Antibody edits against a Rhizophagus Piwi domain-containing protein

The surface this antibody covers is built around a short helix, with a strand and loops beside it. It offers a mix of hydrophobic side chains, polar groups and exposed backbone. The target is a Piwi domain-containing protein from Rhizophagus, and the sequence shown may be just one domain of it.

Target sequence: MALLQVDPRQLLYSQCCVKPSFKDGKTVEDTITGLVNGTLSPENIPIMRVCILPDGTMHSLDNRRLYAFKEAINRGGTFKTVTVERSSNLNSLKWKMNNSSSENWSQVVVKFNCRPYRN

Starting antibody Fv, heavy and light variable domains: VH: QVQLVQSGAEVKKPGASVKVSCKGSGYRFSVFEVHWVRQAPGQRLEWIGEIFPIALEIKYNQKFKGRVTLTVDISASTAYMELSSLRSEDTAVYYCARLAYIDDHLAFDIWGQGTLVTVSS VL: DVVMTQSPLSLPVTPGEPASISCRSSQSLVNSDGNTPLNWYLQKPGQSPQLLIYGASNRFSGVPDRFSGSGSGTDFTLKISRVEAEDVGVYYCMQNLQTPYTFGQGTKVEIK

In silico complex, binder last:
Amino acid sequence: MALLQVDPRQLLYSQCCVKPSFKDGKTVEDTITGLVNGTLSPENIPIMRVCILPDGTMHSLDNRRLYAFKEAINRGGTFKTVTVERSSNLNSLKWKMNNSSSENWSQVVVKFNCRPYRN
Amino acid sequence: QVQLVQSGAEVKKPGASVKVSCKGSGYRFSVFEVHWVRQAPGQRLEWIGEIFPIALEIKYNQKFKGRVTLTVDISASTAYMELSSLRSEDTAVYYCARLAYIDDHLAFDIWGQGTLVTVSS
Amino acid sequence: DVVMTQSPLSLPVTPGEPASISCRSSQSLVNSDGNTPLNWYLQKPGQSPQLLIYGASNRFSGVPDRFSGSGSGTDFTLKISRVEAEDVGVYYCMQNLQTPYTFGQGTKVEIK
């Protein structure tokens, strides 16, 4: 289990769509706001898992967290890097990528109803 | 029109090698595993191996260890299977198939048309 | 390796009659996620295999509802409620719990 310091802006997604809330009911927007105004530290967010591919690219398995980090930096948050855990869980990566309607891993759409890709 | 199109039939002598291609179209090739399965005359389907293109993760059936090599060319959306040291019992139709999540289940939802490889002296 | 055993190996049927194919695995097919990694394929004469049933009991898109799958653990069944002429071919069960993925011997369904 390897921990890395990474710039979230250099990470790619593994899904094309994320929901606006975490499973515990907290909103992604509240997380972004807290990261921007400093009431939340990146270290208070559950650790984000990443898969590193042979070409050196890194894909997040925790796409709502990645979106929150990227958006917080974009809105003027002062942190530059976050701690991530390197994951070898290719089954999770496969499931997420299979269900994505897009190969553009640099962006996501935020929706209440993220539908699995059917083709 | 999601499909897998394979290269044409091959006739080979014992000891030679064969390389079968499998071109995927109409889908995101790099994020679905490509599997290889063969069927000798009158025999059941037999799994050869798999490759996950974006991660270059490969697994082989131990029966073929040392004789089979799986590769991909993502820019060409093409998978390859090379089988070396051919024997007459390698005469078979070779299929590629896409493994995909359907709901939360994995299955071969798309198959290539098959490539007959005949090994005869 | 997980051994998959089908019966019968040959199944002549009269059109409109039901058909039933058994598949048994040498070990239980229960994934850690609770799914049952057991699939059924049909290989029509001269064609590649095509997916019929995934996860033991789920019909693939476009498969007529006369096909149904059932079973758990080591014992699985594919049923065709009323066989039609287009249903002829060889039916295979397959496990994808672990590599190597393995197929049953096949059950040849033909019109008598």

All structures and binding outcomes here are computed, and none is measured. Numbering runs sequentially along each chain and follows no antibody scheme. Each design is made from and compared with the baseline, the best design so far.

What do heavy Y101K and light T99S together do to target engagement? They are predicted to weaken it. In CDR-H3, heavy Y101 lies against target K94, W95 and N98. Lysine keeps the backbone hydrogen bond to N98 but rests against target W95 and N99, and heavy D104 loses its hydrogen bond to W95. Light position 99, in CDR-L3, makes no lasting contact either way. This design cannot separate the edits, and neither is kept.

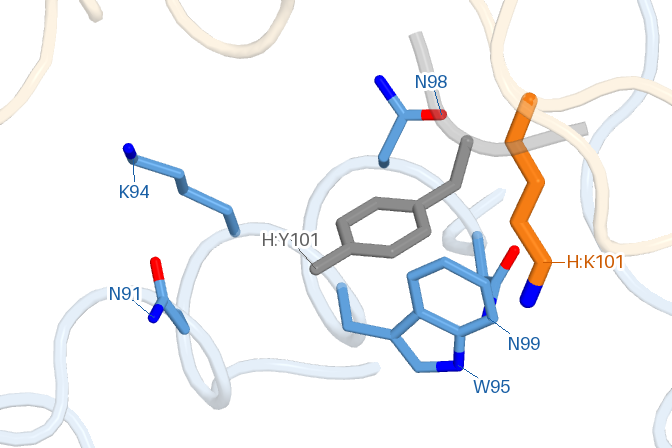
Heavy Y101K, with the old side chain gray, the new one orange, and target N91, K94, W95, N98 and N99 blue. Here and below, any dashes link polar atoms that lie close in one sampled model; the text counts only contacts that most of the models share.

True or false: heavy A55V changes binding very little? False; predicted binding deteriorates sharply. Heavy A55, in CDR-H2, sits against target L90. With valine, the antibody cannot be placed reliably on the target. A branched side chain may be too bulky here, so alanine stays.

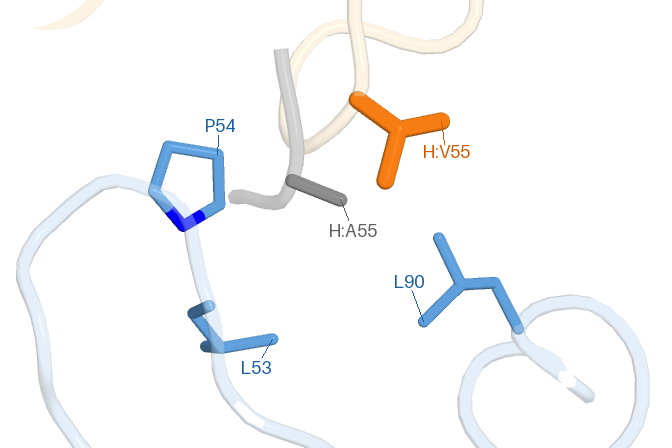
Heavy A55V beside target L53, P54 and L90.

Is heavy Y101K alone a neutral edit? No, it is predicted to be detrimental. Lysine again gives up the packing against target K94 and N98. Hydrogen bonds to N98 from heavy positions 101 and 28 disappear, as does the one from heavy D104 to target W95. The edit thus does harm without light T99S, perhaps because a flexible, charged chain replaces a broad ring beside the positive K94.

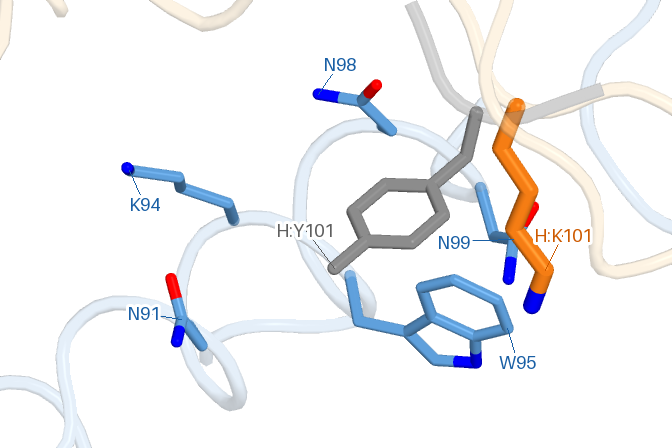
Heavy Y101K among target K94, W95, N98 and N99.

How does predicted affinity change with heavy Y101M? It falls steeply. Where tyrosine spans target K94, W95 and N98, methionine yields no trustworthy model of the complex. Hydrophobic character alone appears insufficient at this position, and the baseline stands.

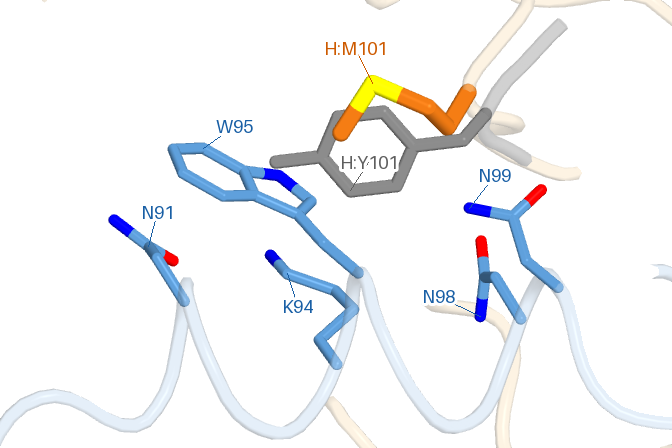
Heavy Y101M near target K94, W95, N98 and N99.

What does heavy F32N do to affinity? It greatly lowers the computed affinity. Heavy F32, in CDR-H1, leans on target N98, whereas the asparagine design has no dependable bound arrangement. A small polar residue may deprive the loop of hydrophobic support, so the edit is dropped.

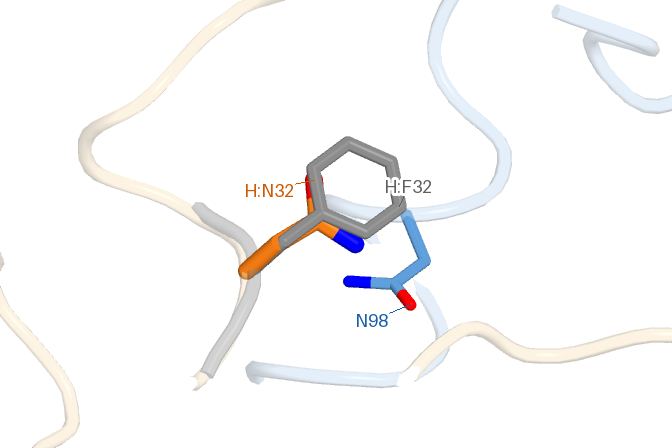
Heavy F32N, laid onto the earlier design's pose, beside target N98.

Would you keep heavy Y101F or drop it? Drop it; modelled binding suffers. Phenylalanine retains the contacts with target K94 and W95 and the backbone hydrogen bond to target N98, but no longer packs against N98. A new backbone hydrogen bond from heavy D103 to W95 does not compensate. Since only the hydroxyl is removed, that group seems to help tyrosine fit.

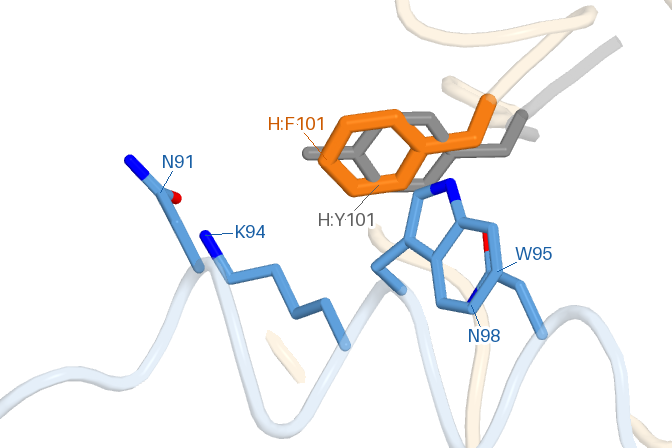
Heavy Y101F with target N91, K94, W95 and N98.

What would you predict for target engagement after heavy R28F? Probably stronger engagement. In CDR-H1, arginine hydrogen-bonds to the backbone of target M97, N98 and S100 and touches target E103 and Y117. Phenylalanine instead lies along the target loop at S101, S102 and E103. A ring covering this loop may be worth more than hydrogen bonds that must compete with water. This design becomes the baseline.

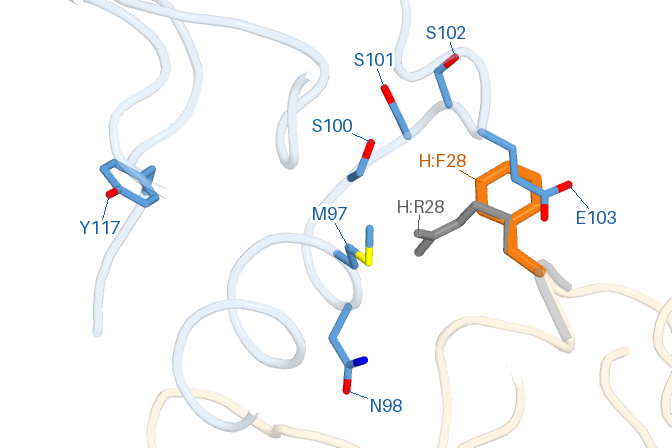
Heavy R28F with target M97, N98, S100 to E103 and Y117.

True or false: heavy V31A with heavy L99P leaves binding much the same? False; binding is expected to be far weaker. In CDR-H1, heavy V31 contacts target M97 and makes a backbone hydrogen bond to target N98, which heavy L99 in CDR-H3 only grazes. The edited antibody finds no convincing placement. Alanine may remove useful packing, or proline may distort its loop, but neither effect is isolated. Both edits are discarded.

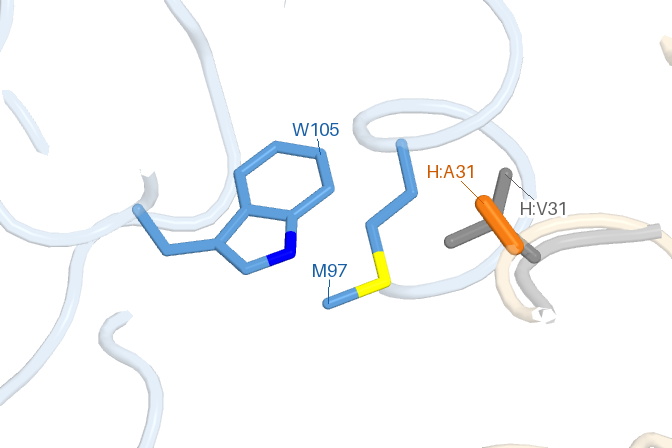
Heavy V31A next to target M97 and W105.

Is heavy F28R with heavy D104N neutral for binding? No, the pair is computed to be detrimental. Arginine trades the ring's contacts along target S101 to E103 for its original ones. In CDR-H3, heavy position 104 hydrogen-bonds to target W95 as either residue, and heavy D103 gains a salt bridge to target R118. Undoing the favorable R28F edit plausibly explains the decline, though the effect of D104N alone is unknown. Neither edit is carried forward.

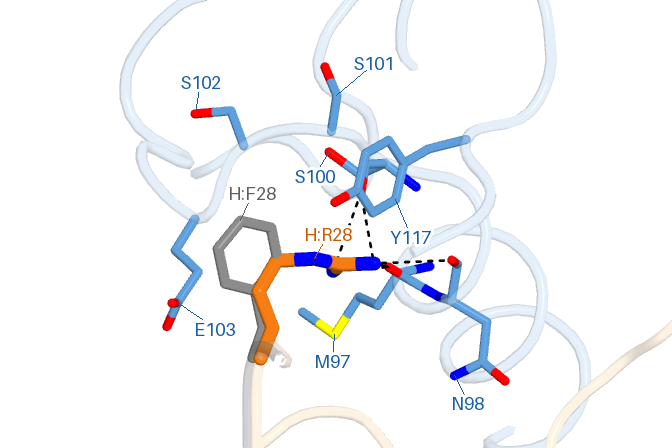
Heavy F28R with target M97, N98, S100 to E103 and Y117.

Which way does predicted affinity move with heavy F52K? It falls a long way. The ring of heavy F52, in CDR-H2, rests against target K94, and with lysine the binding geometry becomes uncertain. Losing that flat surface while bringing two positive charges together is a likely cause. Phenylalanine stays.

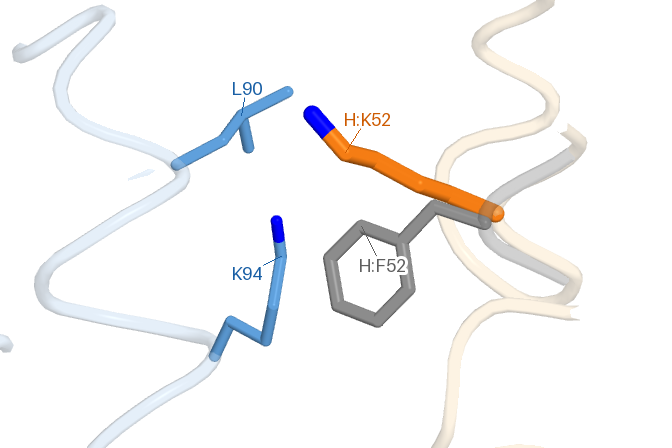
Heavy F52K, laid onto the earlier design's pose, near target L90 and K94.

What do heavy E57D and heavy A100K do to affinity? Together they raise predicted affinity. In CDR-H2, the shorter aspartate still contacts target L90. In CDR-H3, alanine only brushes target N98, while lysine also reaches lightly toward target Y117, R118 and N119. Heavy V2 now meets N119, and heavy F28 meets Y117. Broader coverage of the target's C-terminal end may explain the gain, although neither edit can be credited alone. Both enter the baseline.

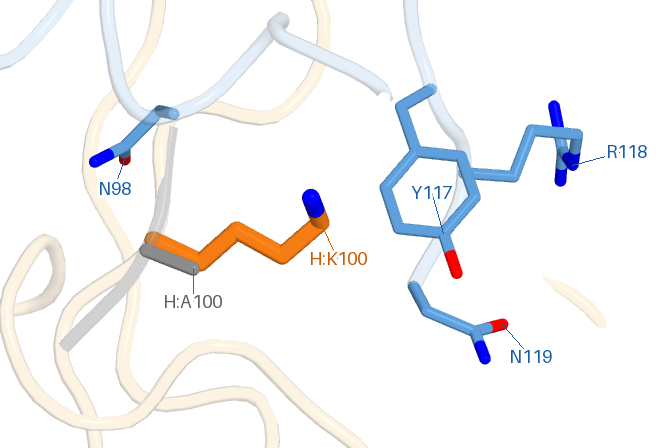
Heavy A100K with target N98, Y117, R118 and N119.

Would you keep heavy F32I or drop it? Keep it; modelled binding improves. Phenylalanine presses against target N98, while isoleucine only skims target N98 and N119. However, heavy K100 gains hydrogen bonds to the side chain and backbone of N98, and heavy Y27 gains contact with N119, although heavy V31 loses its backbone bond to N98. Isoleucine may preserve the hydrophobic support that asparagine lacks while leaving the lysine more room. This is the new baseline.

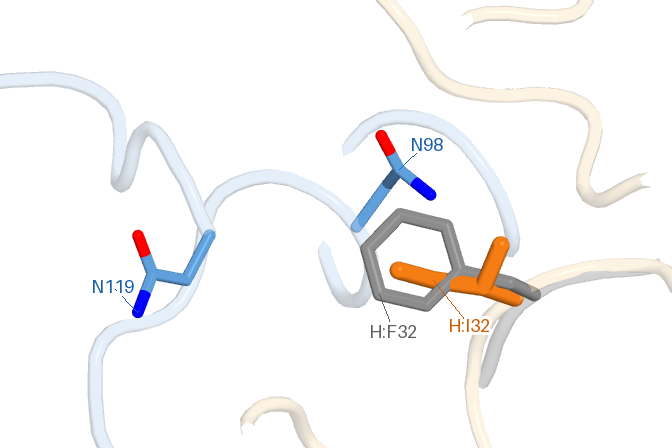
Heavy F32I beside target N98 and N119.

What is the consequence of heavy K100I for target engagement? Engagement is predicted to be much weaker. Lysine hydrogen-bonds to the side chain of target N98 and the backbone of target N98 and Y117. Isoleucine's side chain cannot make such bonds and scarcely reaches N98. Heavy V2 and G26 also lose hold of target N119, and heavy F28 of Y117. New contacts, heavy I32 against N98 and a salt bridge from heavy D57 to target K94, do not make up for this. Lysine seems to anchor the region, and it stays.

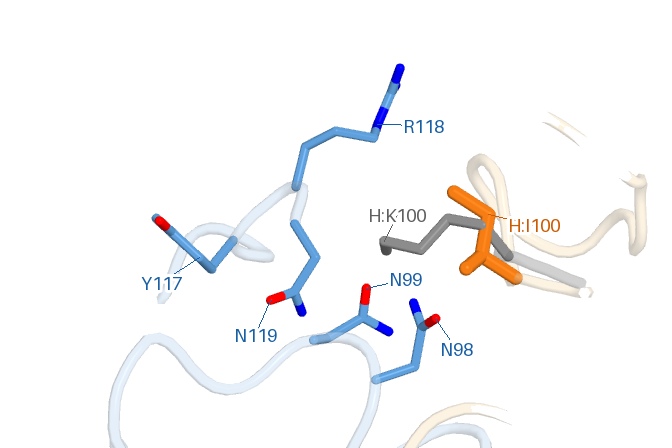
Heavy K100I with target N98, N99, Y117, R118 and N119.

True or false: heavy I54F makes little difference to binding? False; predicted binding deteriorates greatly. In CDR-H2, isoleucine fits against target L53 and M97. Phenylalanine touches these plus target H59 and W105, and heavy D57 gains a salt bridge to target K94, but heavy L56 loses contact with target P54. The contacts alone do not explain so large a decline, though the ring may push the loop out of position. The edit is dropped.

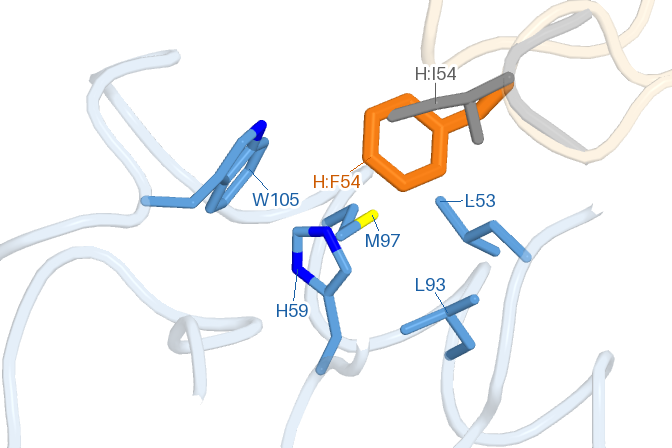
Heavy I54F among target L53, H59, L93, M97 and W105.

The best design overall carries heavy R28F, F32I, E57D and A100K, with the light chain unchanged. It is predicted to bind far better than the starting antibody, and its interface is modelled with confidence.

Final sequences: VH: QVQLVQSGAEVKKPGASVKVSCKGSGYFFSVIEVHWVRQAPGQRLEWIGEIFPIALDIKYNQKFKGRVTLTVDISASTAYMELSSLRSEDTAVYYCARLKYIDDHLAFDIWGQGTLVTVSS VL: DVVMTQSPLSLPVTPGEPASISCRSSQSLVNSDGNTPLNWYLQKPGQSPQLLIYGASNRFSGVPDRFSGSGSGTDFTLKISRVEAEDVGVYYCMQNLQTPYTFGQGTKVEIK

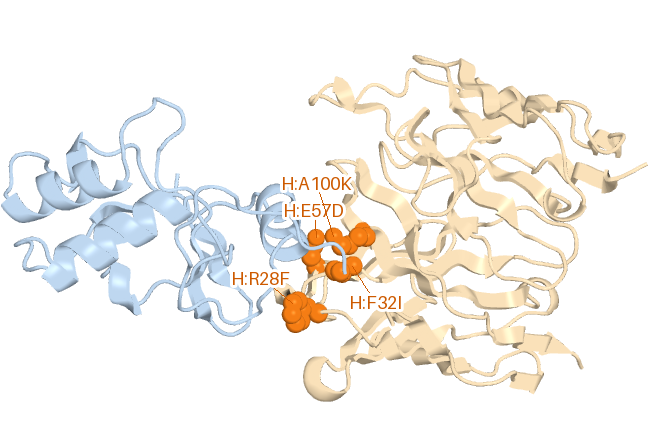
The whole final complex, with the target pale blue, the antibody pale orange, and side chains that differ from the start as orange spheres.

The predictions favor a heavy-chain interface centered on target K94, W95, M97 and N98. Along this helix, they prefer tyrosine at heavy 101 to phenylalanine, lysine or methionine. Target K94 is met by the ring of heavy F52 and the negative charge of heavy E33, although E33 is never varied. Lysine at heavy 100 supplies hydrogen bonds to target N98 and Y117, and alongside it a moderately sized hydrophobic residue, isoleucine, suits heavy 32.

Around that center, the predictions favor phenylalanine at heavy 28 over target S101 to E103, isoleucine at heavy 54 against target L53 and M97, and a small alanine at heavy 55 beside target L90. Aspartate at heavy 57 is compatible, with no separately demonstrated benefit. They disfavor extra bulk at heavy 54 or 55, lysine at heavy 52 or 101, a small polar residue at heavy 32, a purely hydrophobic replacement for heavy K100, and the pairing of heavy V31A with L99P.